# Mutating a nanobody against orotidine 5'-phosphate decarboxylase

The starting design was a 115-residue nanobody, modelled with its three CDR loops against a largely helical patch of orotidine 5'-phosphate decarboxylase from an unclassified Candidatus Hydrogenedentes organism. Every structure and effect described here came from computational prediction, and none was measured.

Target: MKIELKDKLIPALDLNDPAEARKIMRNLIPLVSTFKIGPVLFIREGRCFVEESIEDGAKIFLDLKLHDIPNTVEHAVRSAVSIGINFLTVHASGGKDMIKAAVNGAEGRCKILAVTLLTSLSQLSQKEIFGSSISTEARVAALADIAISGGADGVVSSPLEAKFLSSILPSNSLIVTPGIRVCKEVSDTKDDQSRTADAVTAVKNGATHIVVGRPILRAHDPVEEVRKILSELREAE

Starting nanobody: EVQLVESGGGLVQAGESLRLSCAASGSTSGIISWGWYRQPPGKQREGVAAIVSGGLTFYAESVKGRFAISKANAKNTVYLQMNSLRPEDTAVYYCKVYQGGDLYWGQGTQVTVSS

The two are predicted to dock like this:
């Protein structure tokens, strides 16, 4: 299925100040459709911030990474869906029954995305947590299989795994990649060019959506930064 | 560098079966997954099936239940069993492997399903 560029780019509103977050979101709504709200802002502001954002015309990716026994996750998903959100994360490591419960709770009104591995986990941390030394790709594949078999609409994984996941998952599976770096124009090193390629590279490697936080939020002009990212993605099409 | 050789393509009637093979040679250590893509006439290349080290399999919805991917580890060979073939399965079929962070492709083999 074709996904428009305005639907592919998801700004992450990782801010403590809800007034600042709302201002940025309102300025970006003409350019992108979906915004990610994480646990910090959600715990601080509750459903009211989300409801107001939806009233302003935003689609919402609520990134709570739910991880609990199936019955609890199902009821939590039903509560989130009642707000009117569009995407919700759960952990694939909760198992197939938990994923099925989340999908049941969504009732087709919200897309369920399963997180495979947190981008902060090193190989050493994975060994400590899971007790095995299998490759990151093998672990991501096993978690993605749990997610898809349970009925999830897609997965969240690092951009480093996007090519691999795209090569094994059904073509209609969503692959959402956070951790995208974007070149800031004030920095004129080779790292800047690599960061620009990172966004384009993630999509070329099969990411269906990219999540961009600090590069947008800390830009001198967040609107111009989003325009630049969209322009780079369009030129790569 | 890994090298992939596909075989088993051809012309068959709708409803018949065909088995594709892909032999990997050269630098074959560290292959994480094997798979099949296809390119129908005038259309873009699309994923068909994949098998990951450890045995997990993935299929496109359009072929689920009709196609089966398997591998023979001792032979470094992956197979695609294609049953109940339909005219819309007509395509060039490409073998692929994921190794060292990159994908490598075979040359492709033509499968034509006549009605």
């Amino acid at each position: 299925m074709k996904i428009e560029l305005k639907d592919k780019l998801i700004p992450a509103l990782d801010l403590n100040d809800p007034a600042e977050a709302r201002k940025i979101m309102r300025n970006l709504i003409p350019l992108v459709s979906t915004f990610k709200i994480g646990p910090v802002l959600f715990i601080r502001e509750g459903r009211c911030f989300v409801e107001e954002s939806i009233e302003d015309g935003a689609k919402i990716f609520l990134d709570l990474k739910l991880h609990d026994i199936p019955n609890t996750v199902e009821h939590a998903v039903r509560s989130a869906v009642s707000i009117g959100i569009n995407f919700l994360t759960v952990h694939a490591s909760g198992g197939k029954d938990m994923i099925k419960a989340a999908v049941n709770g969504a009732e087709g009104r919200c897309k369920i995305l399963a997180v495979t591995l947190l981008t902060s986990l090193s190989q050493l941390s994975q060994k400590e947590i899971f007790g095995s030394s299998i490759s990151t790709e093998a672990r991501v594949a096993a978690l993605a299989d749990i997610a898809i078999s349970g009925g999830a609409d897609g997965v969240v994984s690092s951009p480093l795994e996007a090519k691999f996941l795209s090569s094994i998952l059904p073509s209609n599976s969503l692959i959402v990649t956070p951790g995208i770096r974007v070149c800031k124009e004030v920095s004129d090193t080779k790292d800047d060019q690599s960061r620009t390629a990172d966004a384009v590279t993630a999509v070329k490697n099969g990411a269906t959506h990219i999540v961009v936080g600090r590069p947008i939020l800390r830009a001198h002009d967040p609107v111009e930064e989003v325009r630049k990212i969209l322009s780079e993605l369009r030129e790569a099409e | 560098e890994v090298q992939l050789v596909e075989s088993g393509g051809g012309l068959v009637q709708a409803g018949e079966s065909l088995r594709l093979s892909c032999a990997a040679s050269g630098s074959t250590s560290g292959i994480i997954s094997w798979g099949w893509y296809r390119q129908p006439p005038g259309k873009q290349r699309e994923g068909v099936a994949a098998i990951v080290s450890g045995g997990l399999t993935f299929y496109a919805e359009s072929v689920k239940g009709r196609f089966a991917i398997s591998k023979a580890n001792a032979k470094n060979t992956v197979y695609l069993q294609m049953n109940s073939l339909r005219p819309e399965d007509t395509a060039v079929y490409y073998c692929k492997v994921y190794q060292g962070g990159d994908l490598y492709w075979g040359q492709g083999t033509q499968v034509t399903v006549s009605s």

Numbering runs sequentially along each chain rather than by an antibody scheme. Below, residues numbered above 130 are the target's, and the rest are the nanobody's.

In CDR1, Ile32 lay against the target's Glu137 and Phe164. CDR2 supplied a hydrophobic surface: Ala50, Val52, Leu56 and Phe58 together covered Ala141, Ala142, Asp145, Phe164, Ile168 and Leu169. In CDR3, Tyr98 rested on Glu137, Lys163 and Phe164, while Asp102 formed a salt bridge with Lys163. Lys96 hydrogen-bonded to the backbone of Ser167, and Leu103 leaned on Lys163 and Ser167.

Each mutant was built on, and compared with, the best design so far, called the template.

## p.Ser53Asp and p.Gly54Thr

The p.Ser53Asp, p.Gly54Thr mutant was predicted to bind more avidly than the starting design, and became the template. Neither original residue had a stable contact, and their replacements only grazed the target's Ala138. Nearby, Val52 shifted onto Ala138 and away from Phe164 and Ile168. CDR2 may have settled differently, but such light contacts did not clearly explain the gain.

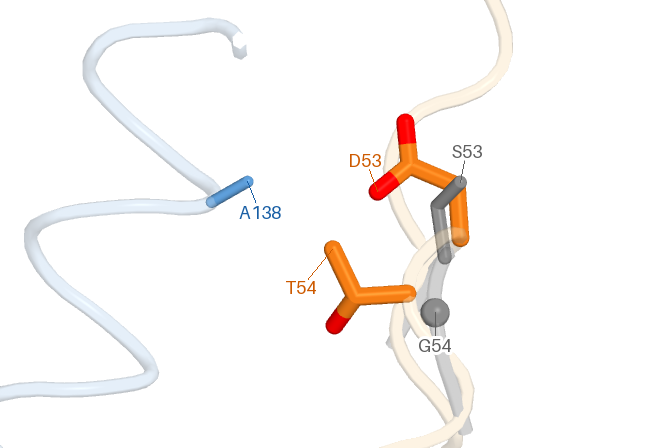
Mutations p.Ser53Asp and p.Gly54Thr beside Ala138, with old side chains in gray, new ones in orange and target residues in blue. These views use one predicted model apiece and draw its polar contacts as dashes; the description keeps to bonds found in a majority of the models.

## p.Ile32Tyr, p.Ser33Leu, p.Tyr98Ile and p.Gly101Tyr

Checked in silico, p.Ile32Tyr, p.Ser33Leu, p.Tyr98Ile and p.Gly101Tyr looked like a major downgrade, with no reliable placement on the target. Ile32 and Tyr98 had both rested on Glu137 and Phe164, while the small Ser33 and Gly101 had only skimmed the surface. Adding bulk at three positions while removing the Tyr98 ring may have spoiled the fit.

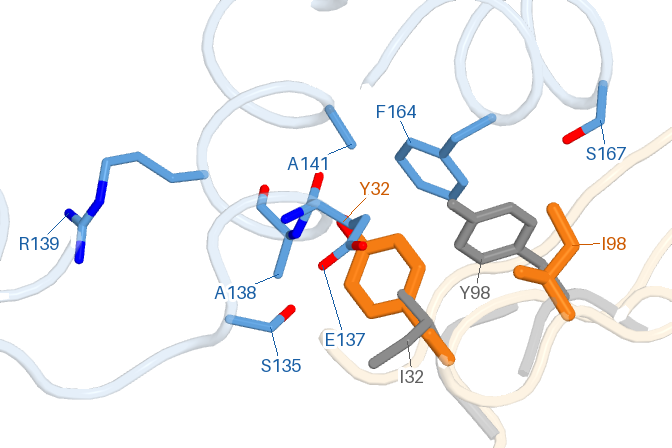
Mutations p.Tyr98Ile and p.Ile32Tyr, overlaid on the template's pose near the target's Glu137, Phe164 and Ser167.

## p.Ile32Leu, p.Ser33Ala, p.Val52Thr and p.Leu56Ile

When introduced together, p.Ile32Leu, p.Ser33Ala, p.Val52Thr and p.Leu56Ile improved predicted binding, and this mutant became the template. Leu32 kept Glu137 but let go of Phe164, and Ala33 brushed Phe164 and Ile168 as serine had. Thr52 sat against Ile168, where valine had been on Ala138 and Ala141. Ile56 retained leucine's contacts with Ala141, Ala142 and Asp145.

Elsewhere, Phe58 extended onto Ala144 and Pro170, and Gly101 gained a backbone hydrogen bond to Lys163, although Tyr98 left Glu137 and Leu103 left Ser167. These conservative swaps perhaps let the whole nanobody seat better, but none could be credited alone.

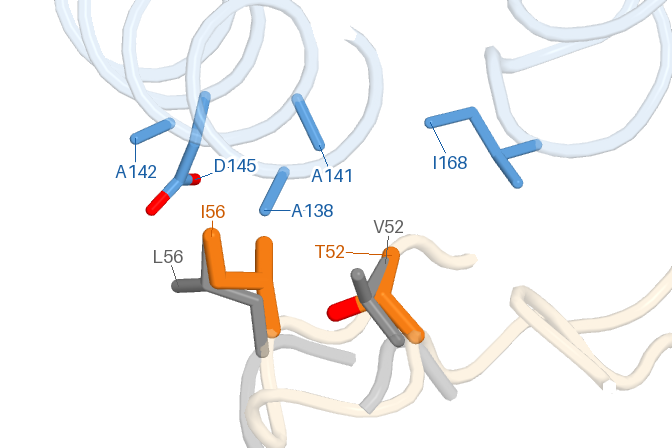
Mutations p.Leu56Ile and p.Val52Thr beside the target's Ala138, Ala141, Ala142, Asp145 and Ile168.

## p.Asp53Gly, p.Thr57Ile, p.Phe58Arg and p.Tyr98Phe

With p.Asp53Gly, p.Thr57Ile, p.Phe58Arg and p.Tyr98Phe, the predicted interaction was badly undermined, and no dependable pose emerged. Asp53 and Thr57 had made little or no contact in the template, whereas Phe58 had spanned Ala144, Asp145, Ile168, Leu169 and Pro170. Charged arginine seemed a poor match for that mostly nonpolar patch, though the missing Tyr98 hydroxyl could also have mattered.

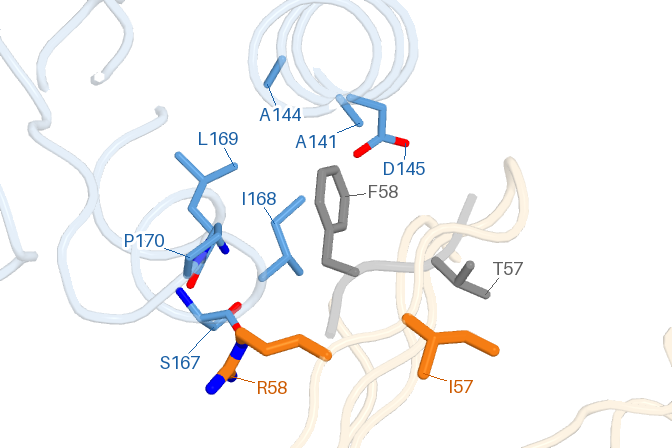
Mutations p.Phe58Arg and p.Thr57Ile near the target's Ala144, Asp145, Ile168, Leu169 and Pro170.

## p.Phe58Leu and p.Asp102Arg

The p.Phe58Leu, p.Asp102Arg mutant was expected to bind far less avidly than the template. Leu58 reached Ile148 and kept Ile168, but gave up the rest of the ring's footprint. Arg102 lost the salt bridge and found no lasting partner, plausibly because it shared the positive charge of Lys163. Either loss could have driven the drop.

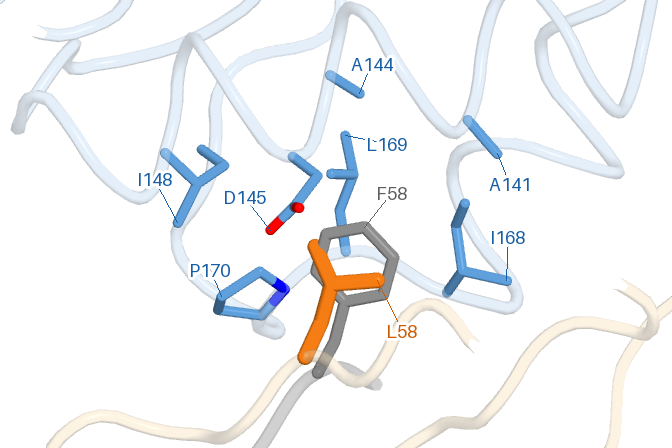
Mutation p.Phe58Leu among the target's Ala144, Asp145, Ile148, Ile168, Leu169 and Pro170.

## p.Tyr98Asn and p.Gly101Ser

In silico, p.Tyr98Asn with p.Gly101Ser looked like a steep downgrade, leaving the binding mode uncertain. Tyr98 had lain against Lys163 and Phe164, and small, polar asparagine probably could not replace its flat surface. Serine may also have disturbed the backbone through which Gly101 had bonded to Lys163.

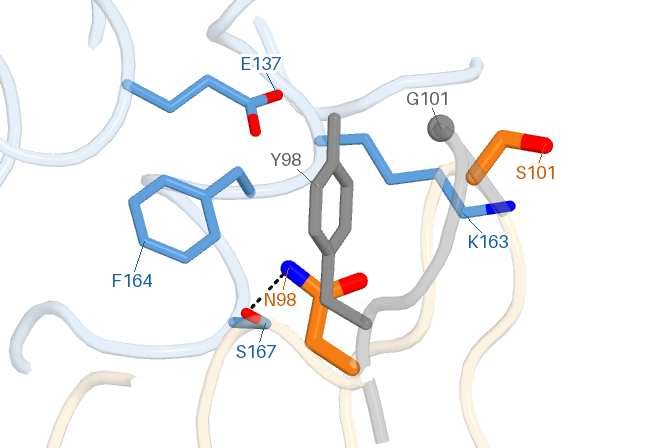
Mutations p.Tyr98Asn and p.Gly101Ser near the target's Glu137, Lys163, Phe164 and Ser167.

## p.Gly100Tyr and p.Leu103Asp

Introducing p.Gly100Tyr and p.Leu103Asp severely impaired predicted binding. Position 100 had no consistent contact before or after. Leu103 had leaned on Lys163, but aspartate only grazed that lysine and Ser167, and the Asp102 salt bridge disappeared. Tyr37 and Lys96 formed hydrogen bonds to Ser167, and Tyr98 now lay against it, evidently without compensating. Leucine may have suited the lysine's hydrocarbon stem better than a second acid did.

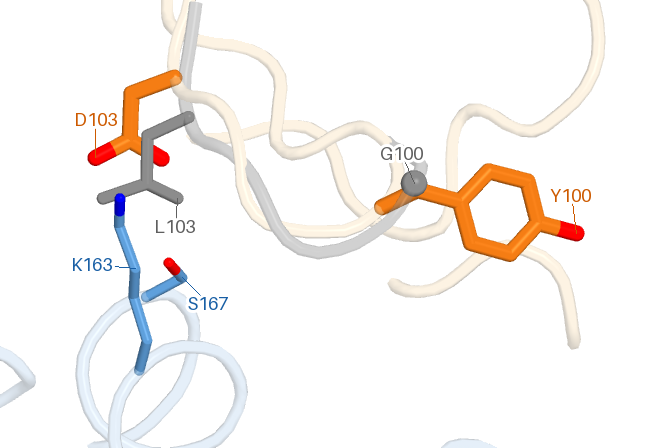
Mutations p.Leu103Asp and p.Gly100Tyr with the target's Lys163 and Ser167.

## p.Ala33Phe, p.Ala50Val, p.Tyr98Phe and p.Gly101Asp

Under p.Ala33Phe, p.Ala50Val, p.Tyr98Phe and p.Gly101Asp, the modelled interaction was greatly weakened, and the nanobody could not be positioned with confidence. Ala33 had brushed Phe164 and Ile168, and Ala50 had sat directly against Ile168, so larger side chains may have crowded them. The CDR3 mutations also altered residues touching Lys163, which left the cause unresolved.

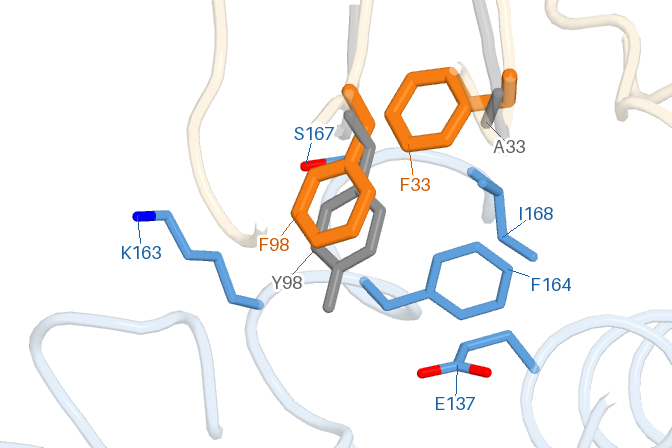
Mutations p.Tyr98Phe and p.Ala33Phe near the target's Lys163, Phe164 and Ile168.

## p.Tyr59Met and p.Gly101Arg

The p.Tyr59Met, p.Gly101Arg mutant was predicted to bind less avidly than the template. Met59 grazed Pro170 just as tyrosine had, and Arg101 kept the backbone hydrogen bond to Lys163. That bond therefore did not require glycine, and the contacts did not explain the decline.

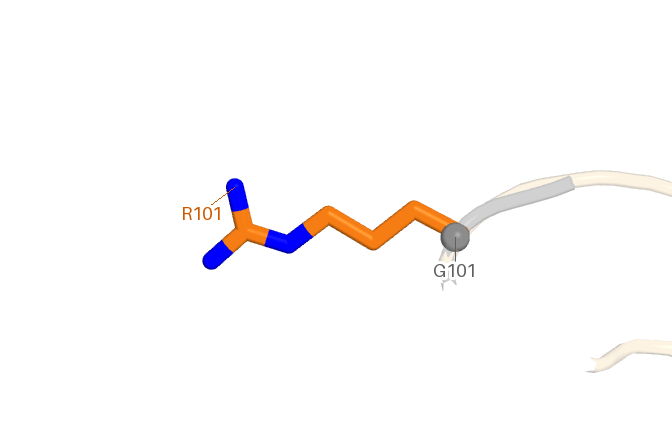
Mutation p.Gly101Arg, with no target residue near enough to be drawn.

## p.Asp53Asn, p.Thr57Lys, p.Phe58Ile and p.Leu103Tyr

The computed verdict on p.Asp53Asn, p.Thr57Lys, p.Phe58Ile and p.Leu103Tyr was a large downgrade, without a trustworthy pose. Lys57 offered a charge complementary to Asp145, which threonine had only skimmed, but did not rescue the mutant. As with arginine and leucine, isoleucine at position 58 may have failed to cover the ring's broad patch. Swapping out Leu103 beside Lys163 was another possible cost.

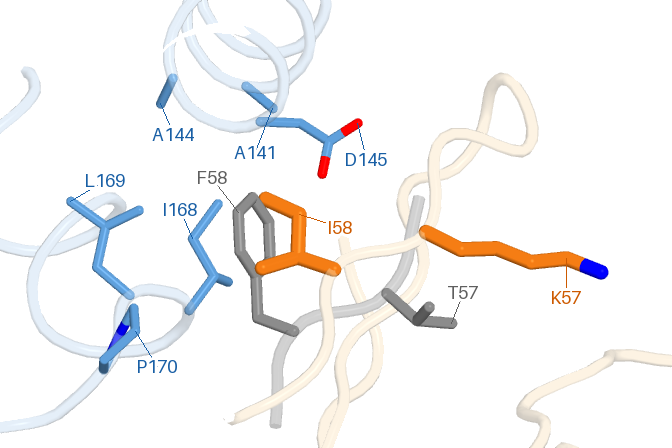
Mutations p.Phe58Ile and p.Thr57Lys near the target's Ala144, Asp145, Ile168, Leu169 and Pro170.

## p.Ala33Leu and p.Ile56Leu

Added to the template, p.Ala33Leu and p.Ile56Leu sharply impaired predicted binding, and no convincing complex resulted. Leucine at position 56 had earlier been accommodated against Ala141, Ala142 and Asp145, just like isoleucine. That made Leu33 the likelier cause, perhaps through lack of room beside Phe164 and Ile168.

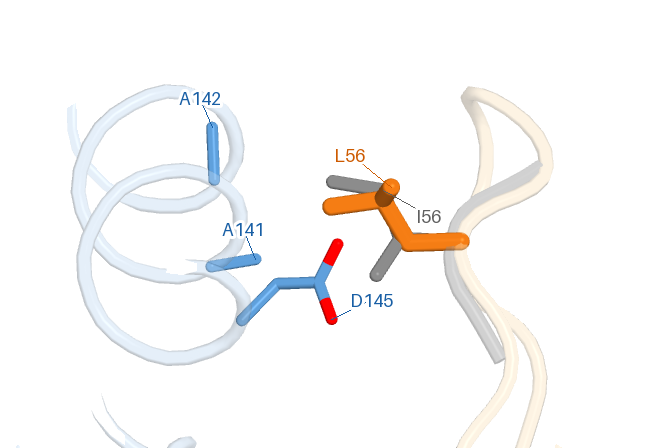
Mutation p.Ile56Leu, overlaid on the template's pose beside the target's Ala141, Ala142 and Asp145.

## p.Leu32Ala, p.Gly100Asn, p.Asp102Glu and p.Leu103Asp

With p.Leu32Ala, p.Gly100Asn, p.Asp102Glu and p.Leu103Asp, the predicted interaction was undermined. Ala32 contacted Phe164 instead of Glu137, and Asn100 stayed clear of the target. Asp103 gave up leucine's hold on Lys163 and just brushed Ser167, whose backbone again bonded to Tyr37. Glu102 preserved the salt bridge, which may be why this mutant suffered less than the earlier one carrying Asp103.

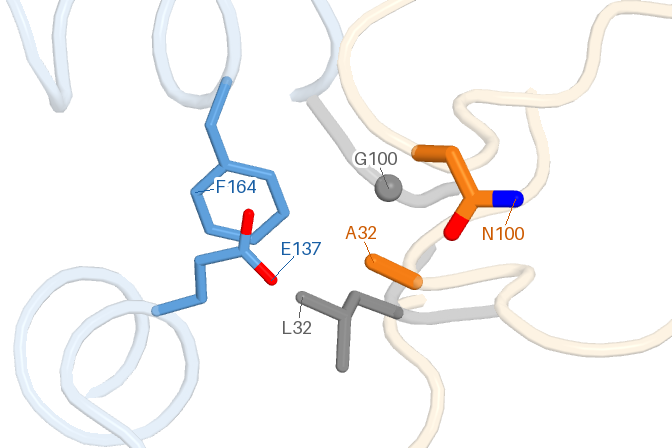
Mutations p.Leu32Ala and p.Gly100Asn with the target's Glu137 and Phe164.

## p.Tyr59His and p.Tyr98Trp

The p.Tyr59His, p.Tyr98Trp mutant was expected to bind less avidly than the template. His59 still grazed Pro170, and Trp98 still lay on Lys163 and Phe164. Leu103 regained Ser167, but Thr52 lost Ile168, Ile56 lost Ala141, and the Gly101 hydrogen bond broke. The larger ring may have nudged the nanobody out of position.

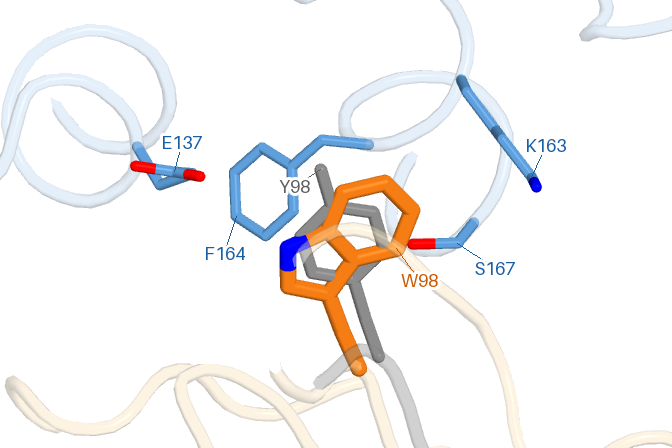
Mutation p.Tyr98Trp beside the target's Glu137, Lys163, Phe164 and Ser167.

## p.Leu32Asn, p.Ala33Ile, p.Tyr98Phe and p.Asp102Tyr

Modelled together, p.Leu32Asn, p.Ala33Ile, p.Tyr98Phe and p.Asp102Tyr looked like a severe downgrade, with no settled placement. The mutant replaced the leucine resting on Glu137, enlarged position 33 and removed the charge that had paired with Lys163. As in the other Phe98 mutants, the accompanying mutations obscured whether the tyrosine hydroxyl mattered.

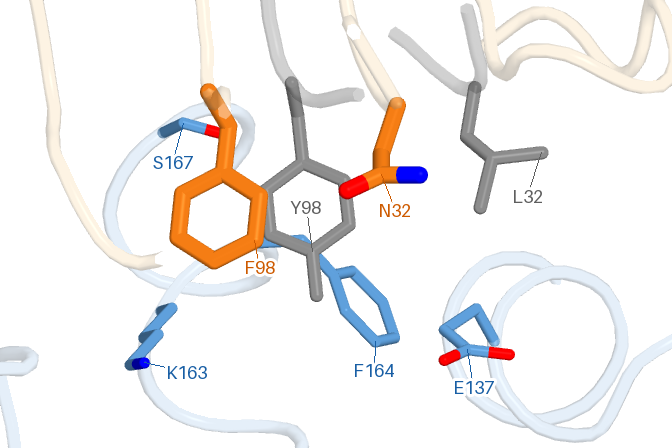
Mutations p.Tyr98Phe and p.Leu32Asn near the target's Glu137, Lys163 and Phe164.

## p.Leu32Ala, p.Thr52Leu, p.Ile56Leu and p.Asp102Glu

When combined, p.Leu32Ala, p.Thr52Leu, p.Ile56Leu and p.Asp102Glu greatly impaired predicted binding. Glu102 kept the salt bridge, and Leu52 added Ala141 and Phe164 to threonine's contact with Ile168. However, Ala32 lost Glu137 and only skimmed Phe164, Leu56 missed Ala142, and Phe58 slipped off Ala144 and Pro170. The bulkier Leu52 may have made its own contacts at its neighbours' expense.

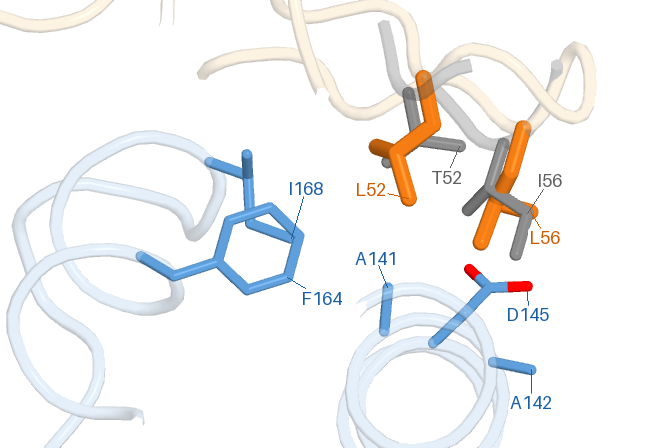
Mutations p.Ile56Leu and p.Thr52Leu beside the target's Ala141, Ala142, Asp145, Phe164 and Ile168.

## The resulting design

The best design carried p.Ile32Leu, p.Ser33Ala, p.Val52Thr, p.Ser53Asp, p.Gly54Thr and p.Leu56Ile. It was predicted to bind far better than the starting nanobody, with moderate confidence in the modelled interface. That model also showed a backbone hydrogen bond from framework Gly47 to the target's Ser171.

Final nanobody: EVQLVESGGGLVQAGESLRLSCAASGSTSGILAWGWYRQPPGKQREGVAAITDTGITFYAESVKGRFAISKANAKNTVYLQMNSLRPEDTAVYYCKVYQGGDLYWGQGTQVTVSS

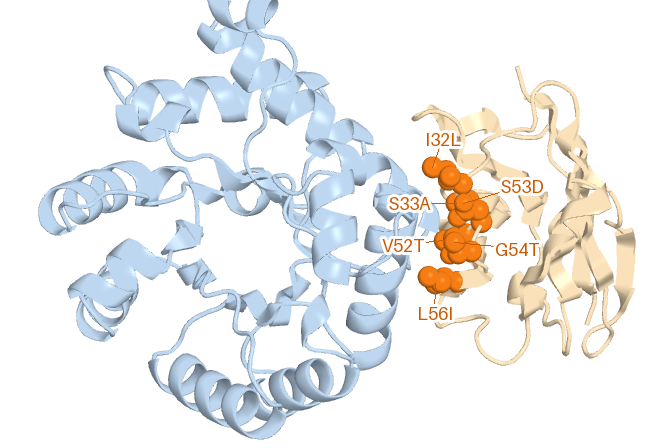
The whole final complex, with the target in pale blue, the nanobody in pale orange and side chains that differ from the start as orange spheres.

## What this target wants

The predictions favored a close-fitting, mostly nonpolar CDR2: phenylalanine at 58 across Ala144, Asp145, Ile168, Leu169 and Pro170, isoleucine at 56 on Ala141, Ala142 and Asp145, and compact Ala50 and Thr52 against Ile168. Asp53 and Thr54 helped as a pair despite little direct contact. In CDR1, the preferred combination was Leu32 on Glu137 with a small residue at 33.

Around the target's Lys163, the models favored tyrosine at 98, which also covered Phe164, an acid at 102 for the salt bridge and leucine at 103. Glycine at 101 supplied a backbone hydrogen bond, and Lys96 rested on Ser167.

They disfavored bulk at 33 or 52, replacing the ring at 58 or 98, removing the negative charge at 102 and adding one at 103. Because every mutant carried several mutations, these preferences remained inferences from combinations.